A nanobody against a Chloroflexota response regulator

The nanobody covers a mostly helical surface of a response regulator transcription factor from Chloroflexota. The patch takes in a charged stretch near the start of the target chain, a loop, and a helix bearing both hydrophobic and amide side chains.

Target sequence, possibly one domain of the protein: MRRRRDRDPVDQLSPREVDVLTALARGRANKEIDQDLSIGEETVKTHVSNILSKLHLANRTQAAIYGLQQRLVPLDDALE

Starting nanobody: EVQLVESGGGLVQAGGSLRLSCVASGISLRLSILAWYRQPPGNERDWVATIYDKEANYADSVKGRFTVSRDNAKNTLYLQMNSLEPEDTATYYCWDLSNRIWGQGTLVTVSS

In silico complex, binder last:
Amino acid sequence: MRRRRDRDPVDQLSPREVDVLTALARGRANKEIDQDLSIGEETVKTHVSNILSKLHLANRTQAAIYGLQQRLVPLDDALE
Amino acid sequence: EVQLVESGGGLVQAGGSLRLSCVASGISLRLSILAWYRQPPGNERDWVATIYDKEANYADSVKGRFTVSRDNAKNTLYLQMNSLEPEDTATYYCWDLSNRIWGQGTLVTVSS
Repeated sequence: MRRRRDRDPVDQLSPREVDVLTALARGRANKEIDQDLSIGEETVKTHVSNILSKLHLANRTQAAIYGLQQRLVPLDDALE
Repeated sequence: EVQLVESGGGLVQAGGSLRLSCVASGISLRLSILAWYRQPPGNERDWVATIYDKEANYADSVKGRFTVSRDNAKNTLYLQMNSLEPEDTATYYCWDLSNRIWGQGTLVTVSS
């Protein structure tokens, strides 16, 4: 019997939450995310909390690692 | 081809224990964020536990009774389930969040 929801949990992130996740993957602090997205630091905190809850991650470091693993921030070889 | 295969499910009396395994082939689990979910009969799939490296977190309903772990040499994720209750009856799925791959599930039935 088919269940009502068997989709990927990542599909539940809103577009704004994906933007915040991308910034976390870049190592941005909440103030910097606010500067980049113009949404307020409290709203950034809410998005981070929602990302952790939806992905069941323990902390923002794991979210940053996940964002890197999904290639939301491509590796940059500009260090040459 | 990439597969996750769960095993270790079965029928157990309330108060008992089971250990579930999820063996991966075609990929390494070493760097993955891994999770267990469960789907009780007639209900939606619920999160149980997540592990990345050595750090795990758990749903409130299983804290203190379930332990998630991994053995990278065997490319295997485990779920040790103790003090089982009838409400733990479900199909248990492993989930590789990093690679976005589900296992096929293993049924756990806990009887009174």

Residues are numbered sequentially along each chain, without an antibody numbering scheme. All structures and outcomes here are model predictions, and none has been checked by experiment. Each step alters the current lead, at first the starting nanobody, and is judged against it.

The first step changes leucine 31 to asparagine in CDR1, where the backbone hydrogen-bonds to the target's Gln69. The replacement is predicted to leave complex formation unaffected, and the lead stands. The bond persists, presumably because it needs no particular side chain.

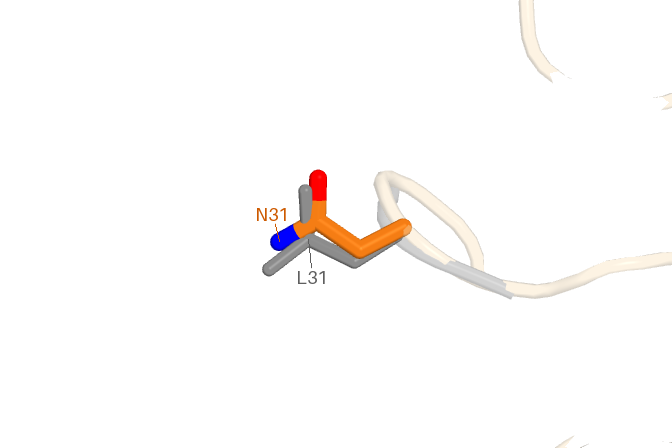
Leucine 31 to asparagine, with no target residue near enough to draw; close-ups show the old side chain in gray, the new one in orange and target residues in blue. Only one of the repeated predictions is pictured each time, with dashes for its possible hydrogen bonds; only those that persist from model to model count as bonds in the text.

In CDR2, tyrosine 52 to phenylalanine alters a ring resting against the target's Gln62 and Ile65. Modelled binding stays where it was, so tyrosine remains. Phenylalanine makes the same contacts, suggesting that the hydroxyl adds little.

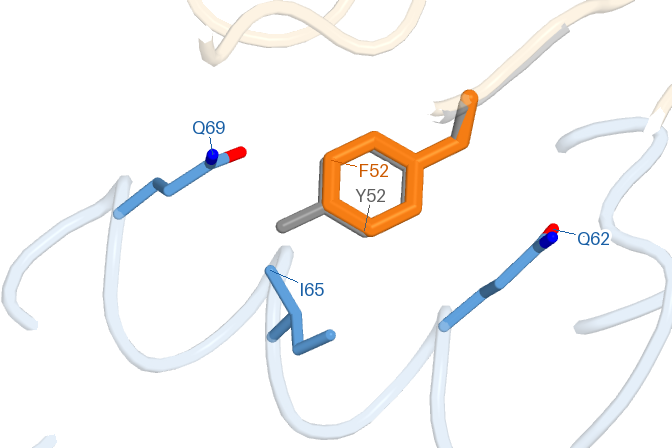
Tyrosine 52 to phenylalanine, with target Gln62, Ile65 and Gln69.

Also in CDR2, threonine 50 to aspartate replaces a residue that hydrogen-bonds to the backbone of the target's His56. The predicted hold is far looser, and the replacement is dropped. No reliable bound arrangement emerges. Aspartate may be unable to supply a needed hydrogen-bond donor, and its charge would be costly to bury.

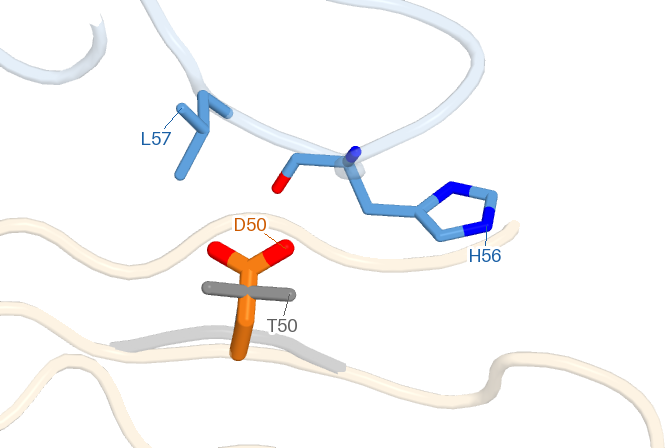
Threonine 50 to aspartate, overlaid on the earlier design's pose, with target His56 and Leu57.

Serine 98 to proline falls in CDR3, where serine bonds to the target's Gln69 by its side chain and Gln70 by its backbone. The variant's computed grip loosens, so serine stays. Only the backbone bond survives, and proline's lack of a polar group is a likely cause.

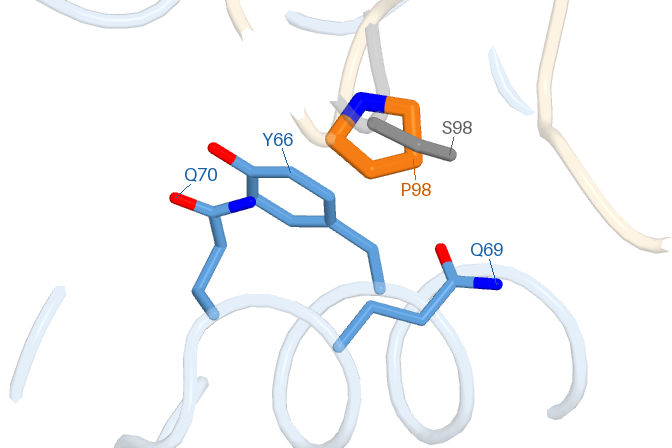
Serine 98 to proline, with target Tyr66, Gln69 and Gln70.

The next step pairs tyrosine 52 to asparagine with serine 98 to aspartate, touching the contacts with target Gln62 and Ile65 and with Gln69 and Gln70. The pair is predicted to strongly disfavor complex formation and is discarded. The model cannot place this binder with confidence; the lost ring, the added charge or both could be responsible.

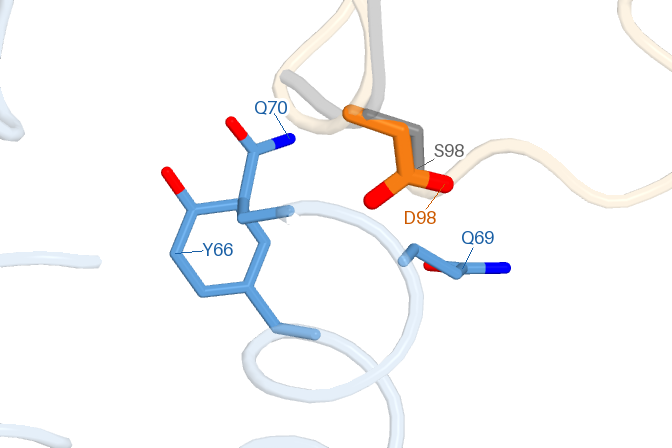
Serine 98 to aspartate, with target Tyr66, Gln69 and Gln70.

Arginine 100 to lysine changes a CDR3 residue that forms a salt bridge with the target's Asp8, lies against Val10 and hydrogen-bonds to Tyr66 and Gln70. Predicted binding hardly shifts, and arginine is retained. Lysine keeps only the Gln70 bond, so the other contacts appear dispensable.

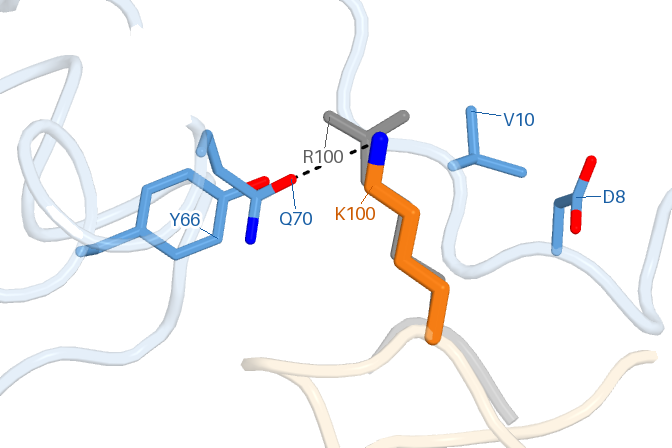
Arginine 100 to lysine, with target Asp8, Val10, Tyr66 and Gln70.

Isoleucine 33 to glycine removes a CDR1 side chain nestled against the target's Leu57 and Tyr66. The modelled hold is looser, and the lead is unchanged. Glycine makes no lasting contact. The binder's Tyr52 now reaches target Leu57, Tyr66 and Gln69, while its Glu55 loses a bond to Gln62. This rearrangement apparently cannot make up for the missing hydrophobic bulk.

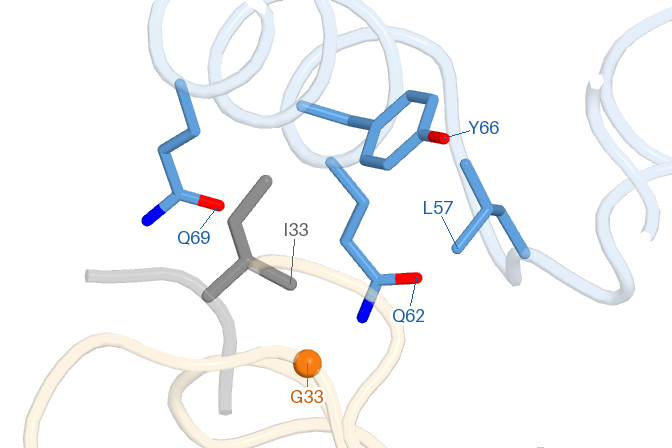
Isoleucine 33 to glycine, with target Leu57, Gln62, Tyr66 and Gln69.

Threonine 50 to glutamine revisits the residue bonded to the backbone of the target's His56. The predicted grip tightens, and this variant becomes the current lead. Glutamine bonds to the backbones of both Leu55 and His56 and leans against His56. Its long, neutral amide probably offers the reach and donors that this loop accepts. The gain comes even though the binder's Arg45 now sits near the like-charged target Arg7.

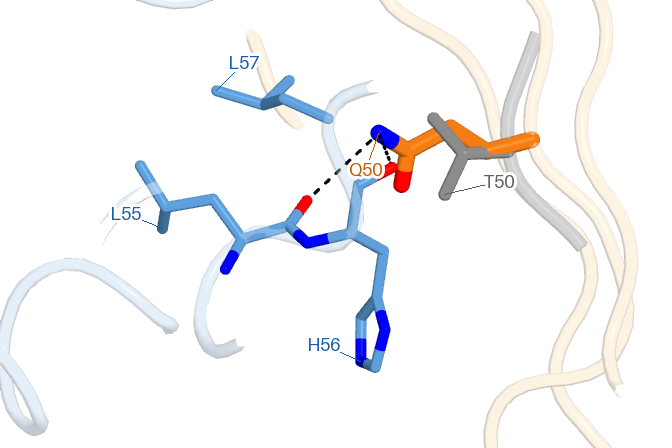
Threonine 50 to glutamine, with target Leu55, His56 and Leu57.

Leucine 31 to arginine comes together with serine 98 to tyrosine. Both old residues bond to the target's Gln69, and the serine also to Gln70. The pair seems, in the model, to sharply disfavor complex formation and is set aside. Arg31 only grazes Gln69, and Tyr98 lies against it without a hydrogen bond, though the Gln70 bond remains. The binder's Ile33 also loses target Tyr66. Crowding is plausible, but neither replacement can be singled out.

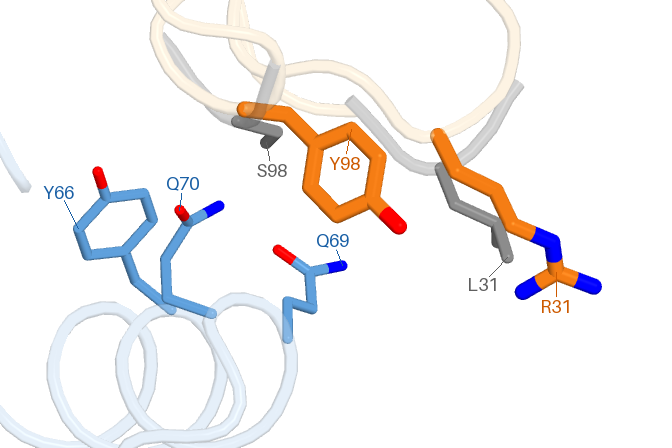
Serine 98 to tyrosine and leucine 31 to arginine, with target Tyr66, Gln69 and Gln70.

Isoleucine 33 to serine puts a small polar residue where isoleucine meets the target's Leu57 and Tyr66. Computed binding shifts very unfavorably, so isoleucine stays. No dependable complex is found. As with glycine, the likely problem is lost hydrophobic contact, perhaps compounded by a buried hydroxyl.

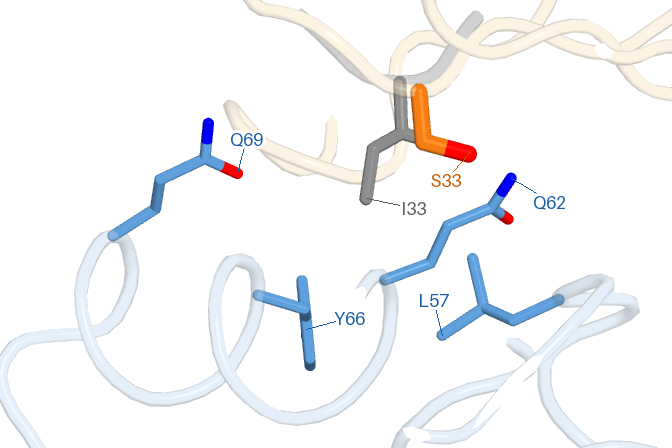
Isoleucine 33 to serine, with target Leu57, Gln62, Tyr66 and Gln69.

Tryptophan 95 to valine shrinks a CDR3 residue lying over the target's Asp8 and Pro9. The expected hold is about as it was, and tryptophan is kept. Valine has no steady contact, and the binder's Arg100 loses its salt bridge. New bonds from binder Trp102 to target Asp8 and from the binder's Leu97 backbone to Gln70 may compensate.

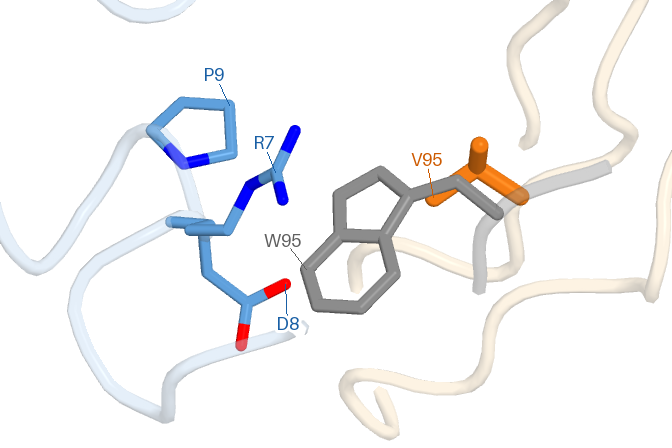
Tryptophan 95 to valine, with target Arg7, Asp8 and Pro9.

Leucine 31 to asparagine returns, joined by leucine 97 to asparagine in CDR3. The former leucine bonds through its backbone to the target's Gln69, and the latter rests on Tyr66. The modelled grip tightens, and both replacements enter the current lead. Asn31 keeps the backbone bond, while Asn97 hydrogen-bonds to Tyr66, its backbone, Gln69 and Gln70. The binder's Ile33 gives up target Leu57 but gains a backbone bond to Gln69. Since Asn31 alone made no difference earlier, the polar network around Asn97 is the likelier source of the gain.

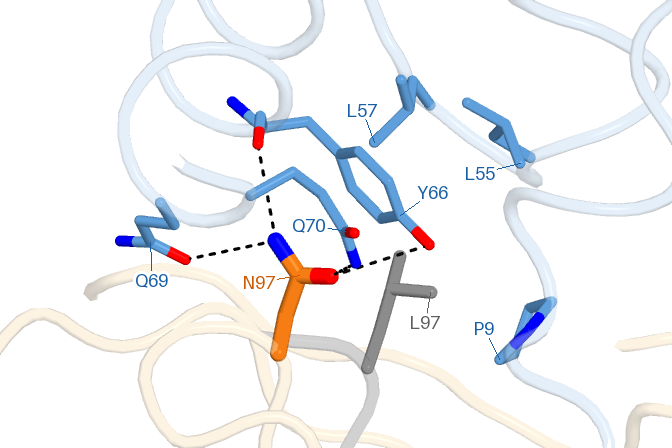
Leucine 97 to asparagine, with target Pro9, Leu55, Leu57, Tyr66, Gln69 and Gln70.

Asparagine 97 to histidine changes the residue now bonded to the target's Tyr66, Gln69 and Gln70. It is predicted to strongly disfavor complex formation, so asparagine remains. Histidine instead touches Pro9 and Tyr66 and bonds to the Leu55 backbone. Its ring seems unable to reproduce the compact amide's network.

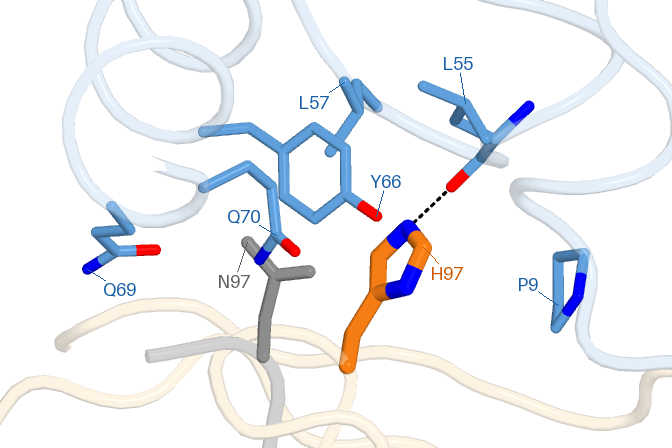
Asparagine 97 to histidine, with target Pro9, Leu55, Leu57, Tyr66, Gln69 and Gln70.

Arginine 100 to tyrosine replaces a side chain that at this point pairs with the target's Asp8 and bonds to and lies along Gln70. Predicted binding shifts far in the unfavorable direction, and the lead stands. The binder has no convincing placement. Given that lysine was tolerated, this site may need flexibility or positive charge more than the salt bridge itself.

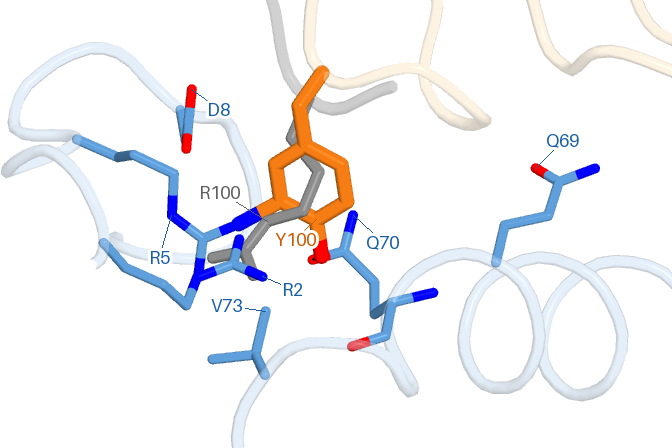
Arginine 100 to tyrosine, with target Arg2, Arg5, Asp8, Gln69, Gln70 and Val73.

Serine 98 to asparagine alters a residue that now touches and bonds to the target's Gln69, with a backbone bond to Arg71. The computed hold is tighter, making this the current lead. Asparagine gives up the Gln69 bond but stays against that residue and adds a side-chain bond to Arg71. Its slightly longer polar reach probably explains the gain.

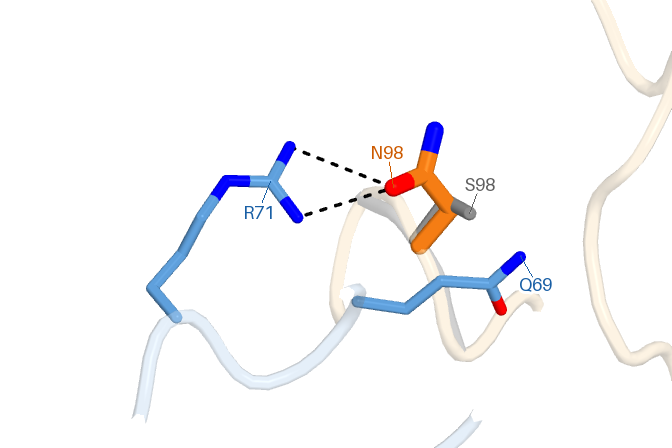
Serine 98 to asparagine, with target Gln69 and Arg71.

Glutamate 55 to threonine, in CDR2, is combined with tryptophan 95 to serine. The glutamate bonds to the target's Gln62, and the tryptophan covers Asp8 and Pro9. The predicted grip loosens greatly, and neither replacement is kept. The model settles on no trustworthy complex. Valine was tolerated at 95, but serine is smaller and polar, so either change could be responsible.

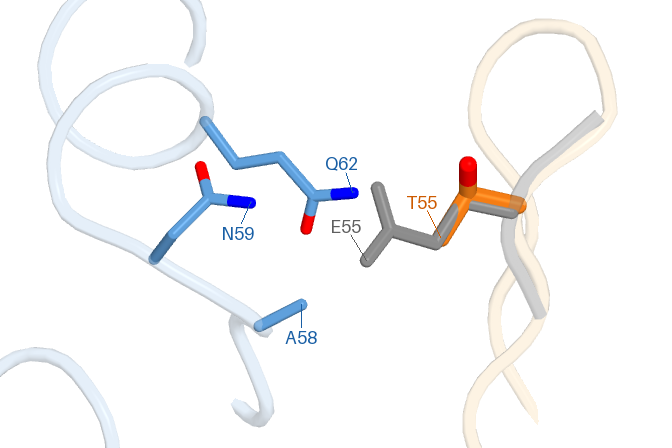
Glutamate 55 to threonine, overlaid on the earlier design's pose, with target Ala58, Asn59 and Gln62.

Asparagine 97 to serine and asparagine 98 to arginine together alter the residues engaging the target's Tyr66, Gln69, Gln70 and Arg71. The pair is expected to heavily disfavor complex formation and is not adopted. Ser97 keeps only contact with Tyr66 and a backbone bond to Gln70, and Arg98 merely rests on Gln69. The lost bonds, and possibly repulsion from target Arg71, could account for this, though the two effects cannot be separated.

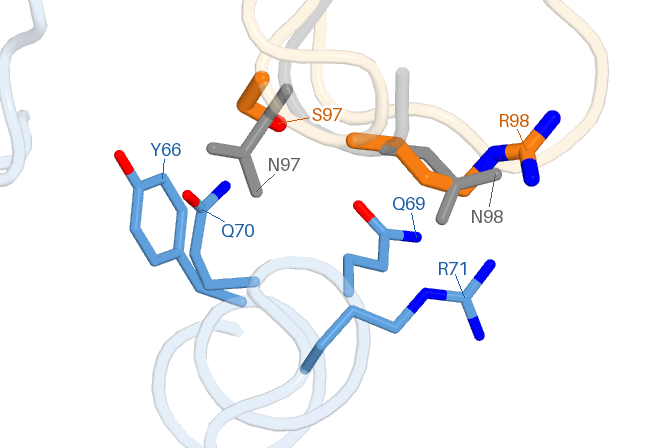
Asparagine 97 to serine and asparagine 98 to arginine, with target Tyr66, Gln69, Gln70 and Arg71.

The best design overall carries Asn31, Gln50, Asn97 and Asn98. It has a confidently modelled interface and is predicted to bind far better than the starting nanobody.

Final nanobody: EVQLVESGGGLVQAGGSLRLSCVASGISLRNSILAWYRQPPGNERDWVAQIYDKEANYADSVKGRFTVSRDNAKNTLYLQMNSLEPEDTATYYCWDNNNRIWGQGTLVTVSS

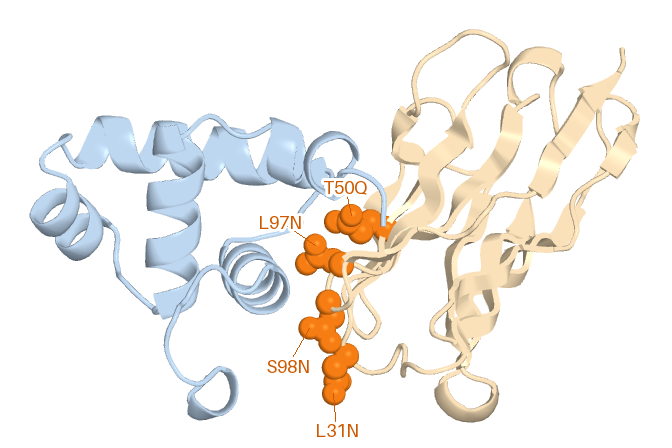
The whole final complex, with the target in pale blue, the binder in pale orange and side chains that differ from the start as orange spheres.

On this target, the predictions favor neutral amides around a hydrophobic contact. Glutamine at binder position 50 reaches the backbone of target Leu55 and His56, and asparagines at 97 and 98 bond across target Tyr66 and Gln69 to Arg71. Binder position 33 does best with isoleucine's bulk, which ends up against target Ile65 and Tyr66. Either tyrosine or phenylalanine serves at 52, and arginine or lysine at 100, although the final model lacks the salt bridge to target Asp8. Position 31 accepts leucine or asparagine, and 95 tryptophan or valine.

The predictions argue against glycine or serine at binder position 33, aspartate at 50, histidine at 97, proline at 98 and tyrosine at 100. Charged or bulky residues at 98 and the loss of Glu55 also warrant caution, but these appear only in paired replacements.